# Designing a minibinder for a streptococcal DUF1048 protein

The target is a DUF1048 domain-containing protein from Streptococcus.

Target sequence: MKNKYKKHTDKLQDLIDLEYPSQKLYPGIIQDIYNLTKSIGRGENLGDISFFSLARRFVDETMDYKSEILVVLKQLEKELKKEN

Starting binder sequence: SEEEARRRARKIVEVQIEQIEKYAKKKGGKYAKAAQEAIKKLKKLLEIAQNEGDIRLIKDVYLGFLFSIDD

Here is the predicted structure of the unmutated complex.
Amino acid sequence: MKNKYKKHTDKLQDLIDLEYPSQKLYPGIIQDIYNLTKSIGRGENLGDISFFSLARRFVDETMDYKSEILVVLKQLEKELKKEN
Amino acid sequence: SEEEARRRARKIVEVQIEQIEKYAKKKGGKYAKAAQEAIKKLKKLLEIAQNEGDIRLIKDVYLGFLFSIDD
Repeated sequence: MKNKYKKHTDKLQDLIDLEYPSQKLYPGIIQDIYNLTKSIGRGENLGDISFFSLARRFVDETMDYKSEILVVLKQLEKELKKEN
Repeated sequence: SEEEARRRARKIVEVQIEQIEKYAKKKGGKYAKAAQEAIKKLKKLLEIAQNEGDIRLIKDVYLGFLFSIDD
């Protein structure tokens, strides 16, 4: 079964690997986003996840307001709402 | 302190305004009005910023704009 959101989950993983290559290995927002992309790719139930709250945590923990991770999080939420 | 919070808020708002203008330009003016409104809110919040709660409101205005634009 192919991941319906592969364009966006691949993009998030690529951005994390480029911008935060070590942080996905440690507890924090980067790891949580990385694990979210894996959960989405497996078709797992996401529950009541707020992508706005993920973005807030991202800027709180990284102080990075310029990263494309923020944009792709928004795009991914939009795609998820379309399909569900 | 209030002075430190306001100084941090100023630096954050400067970056946020740059990014808002960048996104608005990228969209060819479609979001010019929304961008102007977001920038106005950020400047007003900066004028009264005193603590970390005010800085959180500033962050939420920026993220609200970002999440409101279409790609």

All structures and binding outcomes here are predictions from a modelled interface, not measurements.

## The first helix and the acidic tail

Design 1. With the starting binder as the baseline, what does R8K in its first helix do?

Result: It ranks about the same, and the baseline stays. Neither arginine nor lysine keeps a steady contact with the target here, and the positive charge is preserved.

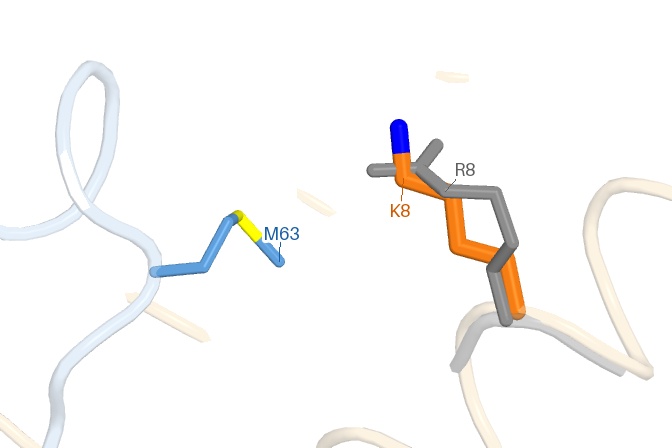
R8K beside target Met63, with the old side chain gray, the new one orange and the target blue. These views use one predicted model apiece and draw its polar contacts as dashes; only those that persist from model to model count as bonds in the text.

Design 2. What happens with D71H at the binder's C-terminus?

Result: The mutation is predicted to destabilize the complex greatly and is dropped. Binder Asp71 forms a salt bridge with target Lys74 and a hydrogen bond with target Gln75. The variant has no reliable pose, plausibly because histidine lacks the negative charge that suits the lysine.

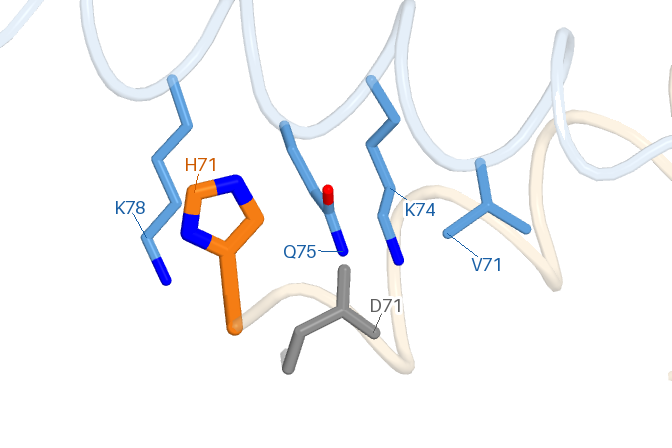
D71H laid onto the baseline pose, with target Val71, Lys74, Gln75 and Lys78.

## The third helix

Design 3. How does the binder fare with R56I and L63M, both in its third helix?

Result: It ranks far worse, so neither mutation is kept. Binder Arg56 lies near the like-charged target Arg56, while binder Leu63 nestles against target Phe52, Ala55, Arg56 and Val59. The variant cannot be placed confidently. Flexible methionine may fit that patch poorly, but either mutation could be responsible.

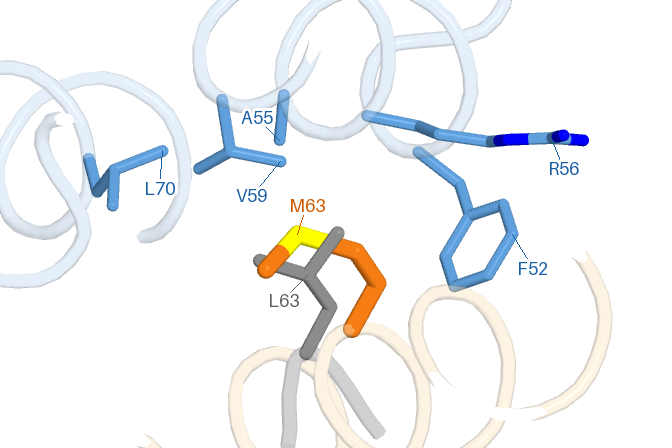
L63M with target Phe52, Ala55, Arg56, Val59 and Leu70.

Design 4. What comes of Y62F, which removes a hydroxyl from the same helix?

Result: It comes out ahead in the prediction and becomes the baseline. Binder Tyr62 rests against target Tyr65 and hydrogen-bonds to its backbone. Phenylalanine keeps only the packing, and binder Val15 also loses touch with that tyrosine. These losses do not explain the gain, though perhaps the hydrogen bond never repays the cost of taking the hydroxyl out of water.

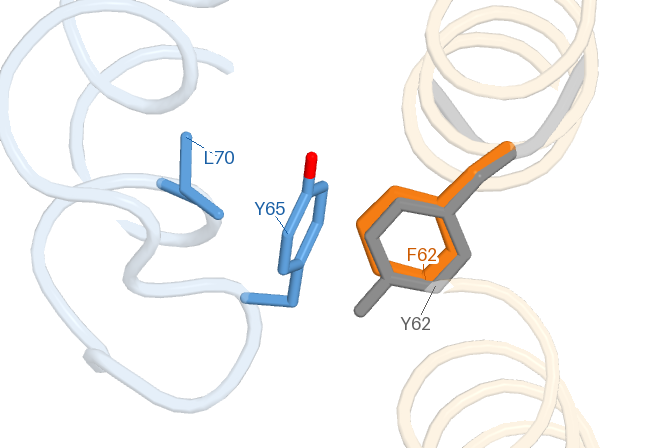
Y62F with target Tyr65 and Leu70.

## The first helix's contact face

Design 5. How does Y23Q, late in the binder's first helix, compare?

Result: It ranks far worse and is set aside. Binder Tyr23 leans on target Val71, whereas the glutamine variant has no dependable pose. A smaller, polar side chain probably cannot replace the ring against this nonpolar surface.

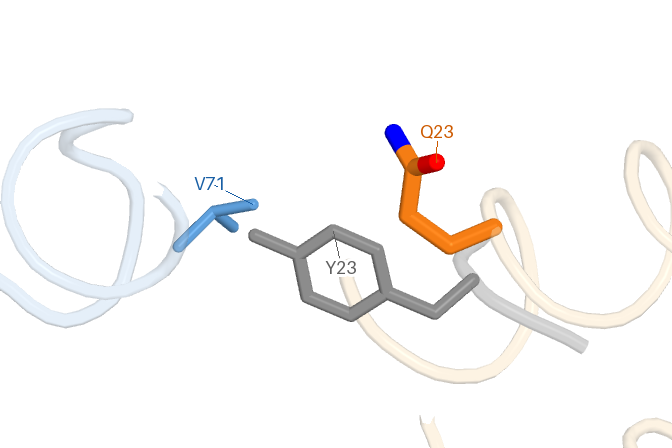
Y23Q laid onto the baseline pose, with target Val71.

Design 6. What if V15D adds a negative charge to that helix?

Result: The design comes out far behind in the prediction, and the baseline holds. Binder Val15 lies against target Lys66, which aspartate only grazes. Salt bridges appear from binder Glu18 to target Lys66 and from binder Arg56 to target Asp60, and binder Lys59 meets target Met63. These apparently cannot make up for the lost packing.

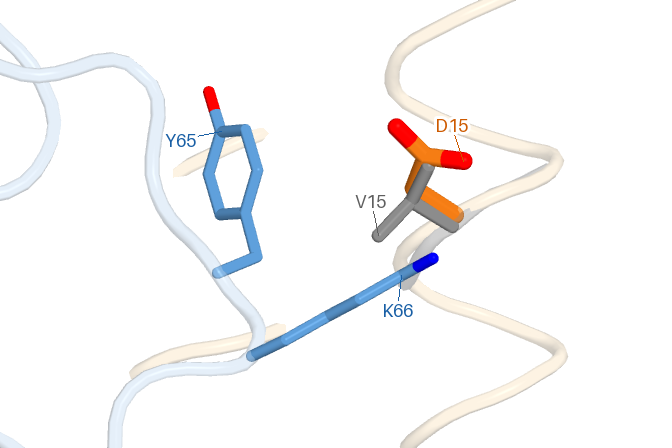
V15D with target Tyr65 and Lys66.

## The aromatic patch

Design 7. What is the effect of F67Q in the binder's third helix together with I69G in its tail?

Result: The pair is predicted to destabilize the complex severely and is discarded. Binder Phe67 contacts target Phe51, Phe52, Ala55 and Lys74, while binder Ile69 makes backbone hydrogen bonds to target Lys74 and Lys78. No convincing pose emerges. Losing the ring, loosening the tail with glycine, or both could explain this.

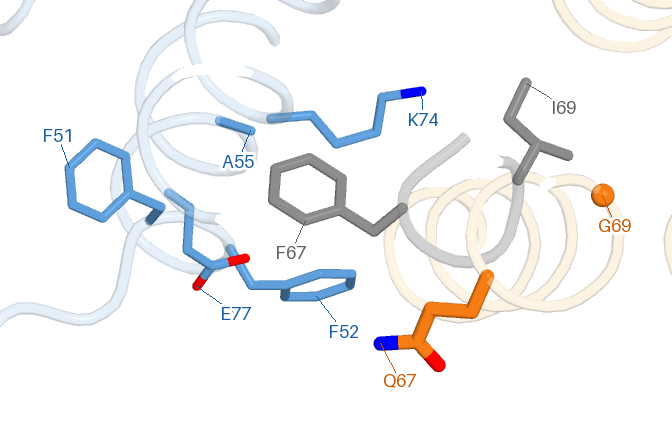
F67Q and I69G laid onto the baseline pose, with target Phe51, Phe52, Ala55, Lys74 and Glu77.

Design 8. What about F67N alone?

Result: It ranks far worse and is not kept. The pose is uncertain even with binder Ile69 intact, suggesting that a small polar amide cannot substitute for a ring against the target's phenylalanines.

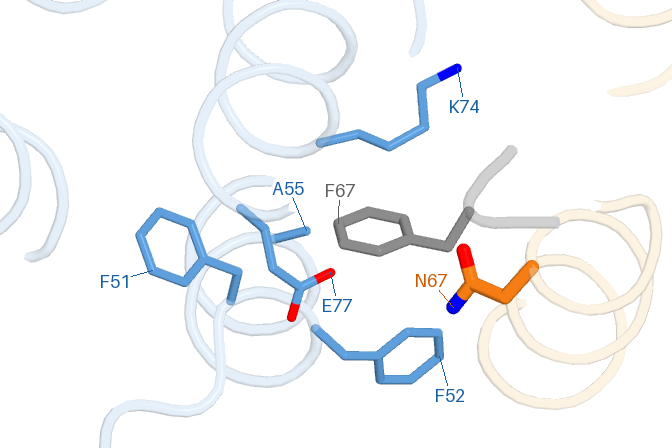
F67N laid onto the baseline pose, with target Phe51, Phe52, Ala55, Lys74 and Glu77.

## The target's Tyr65–Lys66 loop and beyond

Design 9. How do Q19H in the binder's first helix and I69M in its tail fare?

Result: They come out far behind in the prediction, leaving the baseline unchanged. Binder Gln19 rests on target Lys66, and binder Ile69 helps hold the tail, but the variant's placement is unreliable. Histidine's rigid ring may fit poorly, although the two effects cannot be separated.

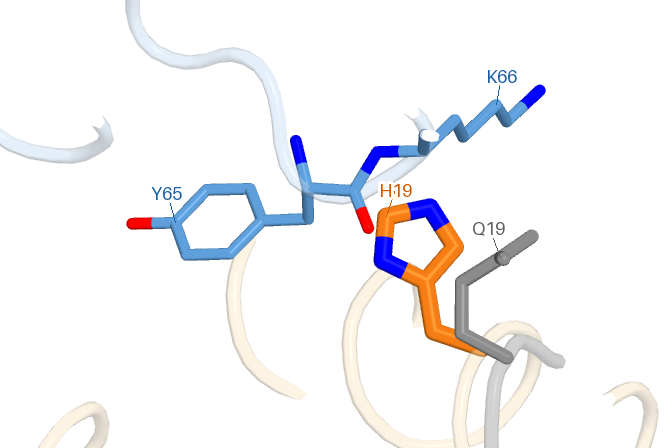
Q19H laid onto the baseline pose, with target Tyr65 and Lys66.

Design 10. What happens when V15D is paired with its neighbour Q16V?

Result: The design is about level with the baseline and is not adopted. Binder Asp15 now keeps the packing against target Lys66 and, like binder Glu18, gains a salt bridge to it. Binder Val16 touches target Tyr65, as glutamine does. Since V15D alone ranks far worse, Val16 appears to compensate, perhaps by helping to seat the aspartate.

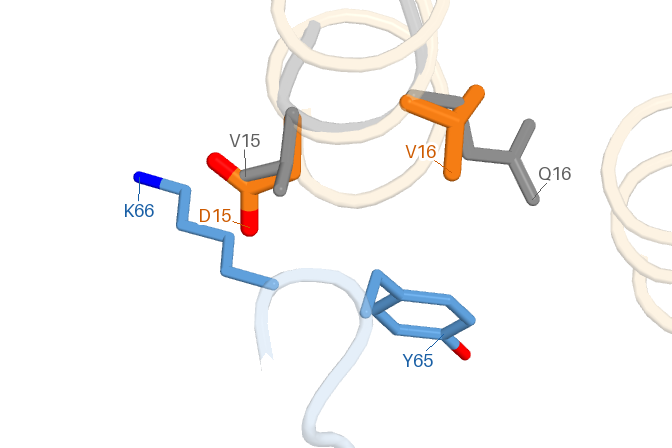
V15D and Q16V with target Tyr65 and Lys66.

Design 11. What do Q19R and I69N do together?

Result: They rank far worse and are dropped. Without a trustworthy pose, the fate of the contacts with target Lys66, Lys74 and Lys78 is unknown. Binder Arg19 might repel target Lys66, or asparagine might reshape the tail.

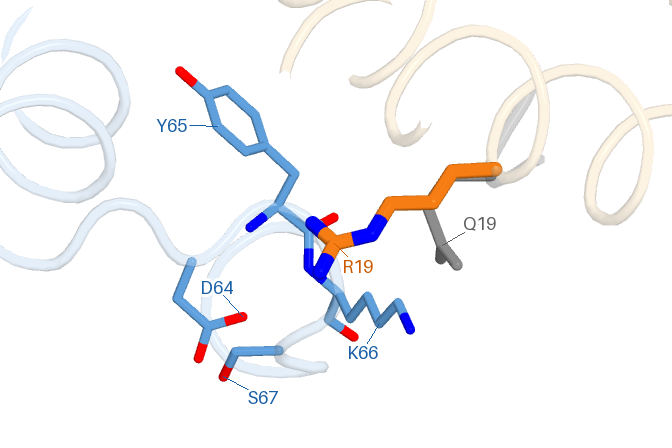
Q19R laid onto the baseline pose, with target Asp64, Tyr65, Lys66 and Ser67.

Design 12. How does V15D combine with F62M?

Result: The combination is predicted to destabilize the complex greatly, so the baseline stays. It replaces binder side chains that rest on target Lys66 and Tyr65, respectively, and yields no clear pose. V15D is already costly alone, so this says little about methionine.

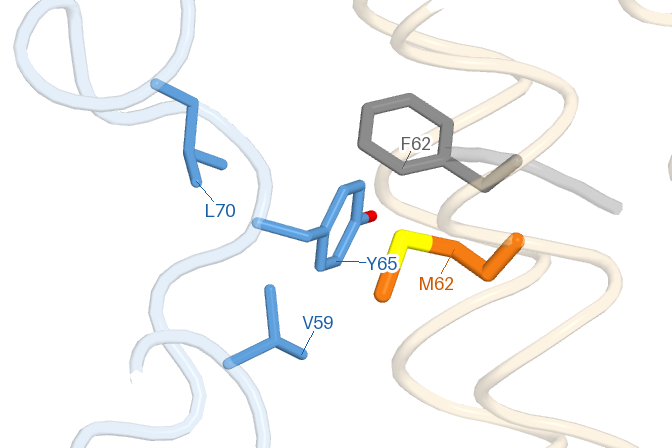
F62M with target Val59, Tyr65 and Leu70.

Design 13. What does Q50E, in a binder loop, do?

Result: It ranks better and becomes the baseline. Neither residue steadily touches the target. Elsewhere, binder Val15 and Gln19 gain packing with target Tyr65, as does binder Leu63 with target Val59. Binder Lys59 and Phe62 lose theirs with that tyrosine, and binder Asp71 loses its hydrogen bond to target Gln75. These mixed shifts offer no clear explanation.

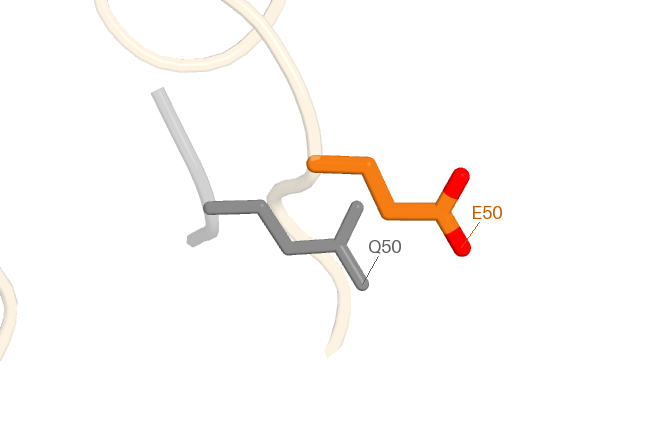
Q50E, with no target residue close enough to draw.

Design 14. How do V15K and Q16L in the first helix compare?

Result: They come out behind in the prediction and are not kept. Both binder positions still touch target Tyr65, but Lys15 lacks valine's contact with target Lys66, possibly through charge repulsion. Binder Gln19, Leu63 and Leu66 also lose contact with target Tyr65, Leu70 and Val71, respectively. Neither mutation can be singled out.

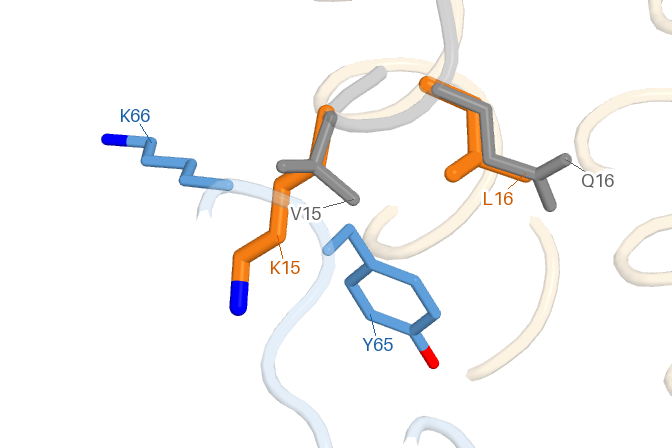
V15K and Q16L with target Tyr65 and Lys66.

Design 15. What follows from Q16V with G64S, a mutation in the third helix?

Result: The pair is predicted to stabilize the complex and joins the baseline. Binder Val16 retains the contact with target Tyr65, while binder Ser64, like glycine, only brushes target Phe52. Binder Lys59 and Phe62 return to target Tyr65, and binder Asp71 regains its hydrogen bond. Binder Ile12, Gln19 and Leu63 lose contact with target Met63, Tyr65 and Leu70, respectively. Nonpolar valine may suit the tyrosine ring, and serine may steady the helix, but their contributions are unresolved.

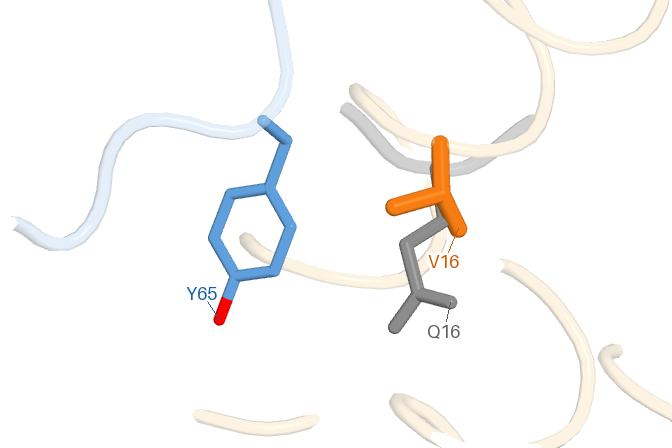
Q16V with target Tyr65.

Design 16. What is the effect of L66Q in the binder's third helix?

Result: It ranks far worse and is discarded. Glutamine still touches target Leu70 but loses leucine's backbone hydrogen bond to target Lys74. Binder Ile69 also loses its backbone bond to target Lys78, and binder Asp71 its salt bridge to target Lys74. Leucine's nonpolar fit may therefore help position the tail.

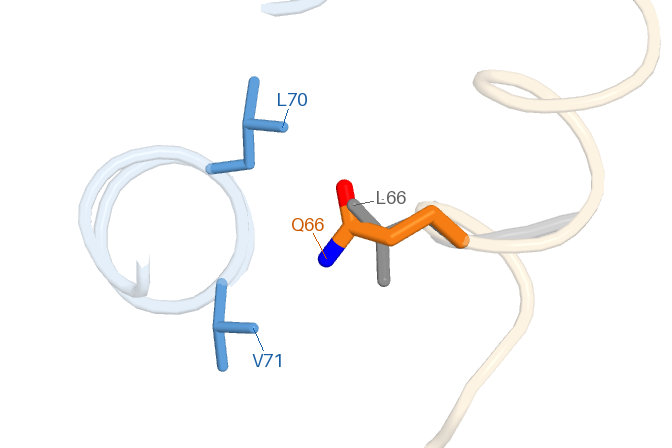
L66Q with target Leu70 and Val71.

## The whole interface

The best design carries Q16V, Q50E, Y62F and G64S. It ranks far better than the starting binder, and its interface is predicted with confidence.

Final binder sequence: SEEEARRRARKIVEVVIEQIEKYAKKKGGKYAKAAQEAIKKLKKLLEIAENEGDIRLIKDVFLSFLFSIDD

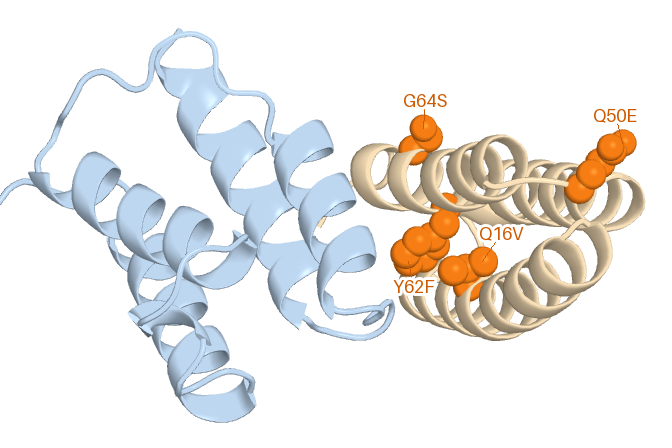
The final complex, with the target pale blue, the binder pale orange and side chains that differ from the start as orange spheres.

The predictions favor a nonpolar centre, with binder Leu63 and Phe67 on the patch around target Phe52 and Ala55, binder Leu66 on target Leu70, and binder Tyr23 on target Val71. Against the target's Tyr65–Lys66 loop, they favor binder Phe62 over tyrosine, along with Val15, Gln19 and Val16, the last adopted together with Ser64.

Around this centre, the favored design matches charges. Binder Lys59 and Asp60 pair with target Asp60 and Arg56, while binder Asp70 and Asp71 pair with target Lys78 and Lys74, supported by backbone hydrogen bonds from binder Ile69.

The predictions argue against polar amides at binder positions 23, 66 and 67, histidine at 71, and aspartate at 15 without Val16. Mutations at binder positions 19, 56, 63 and 69, and lysine at 15, also call for caution, though the evidence against them comes only from paired changes.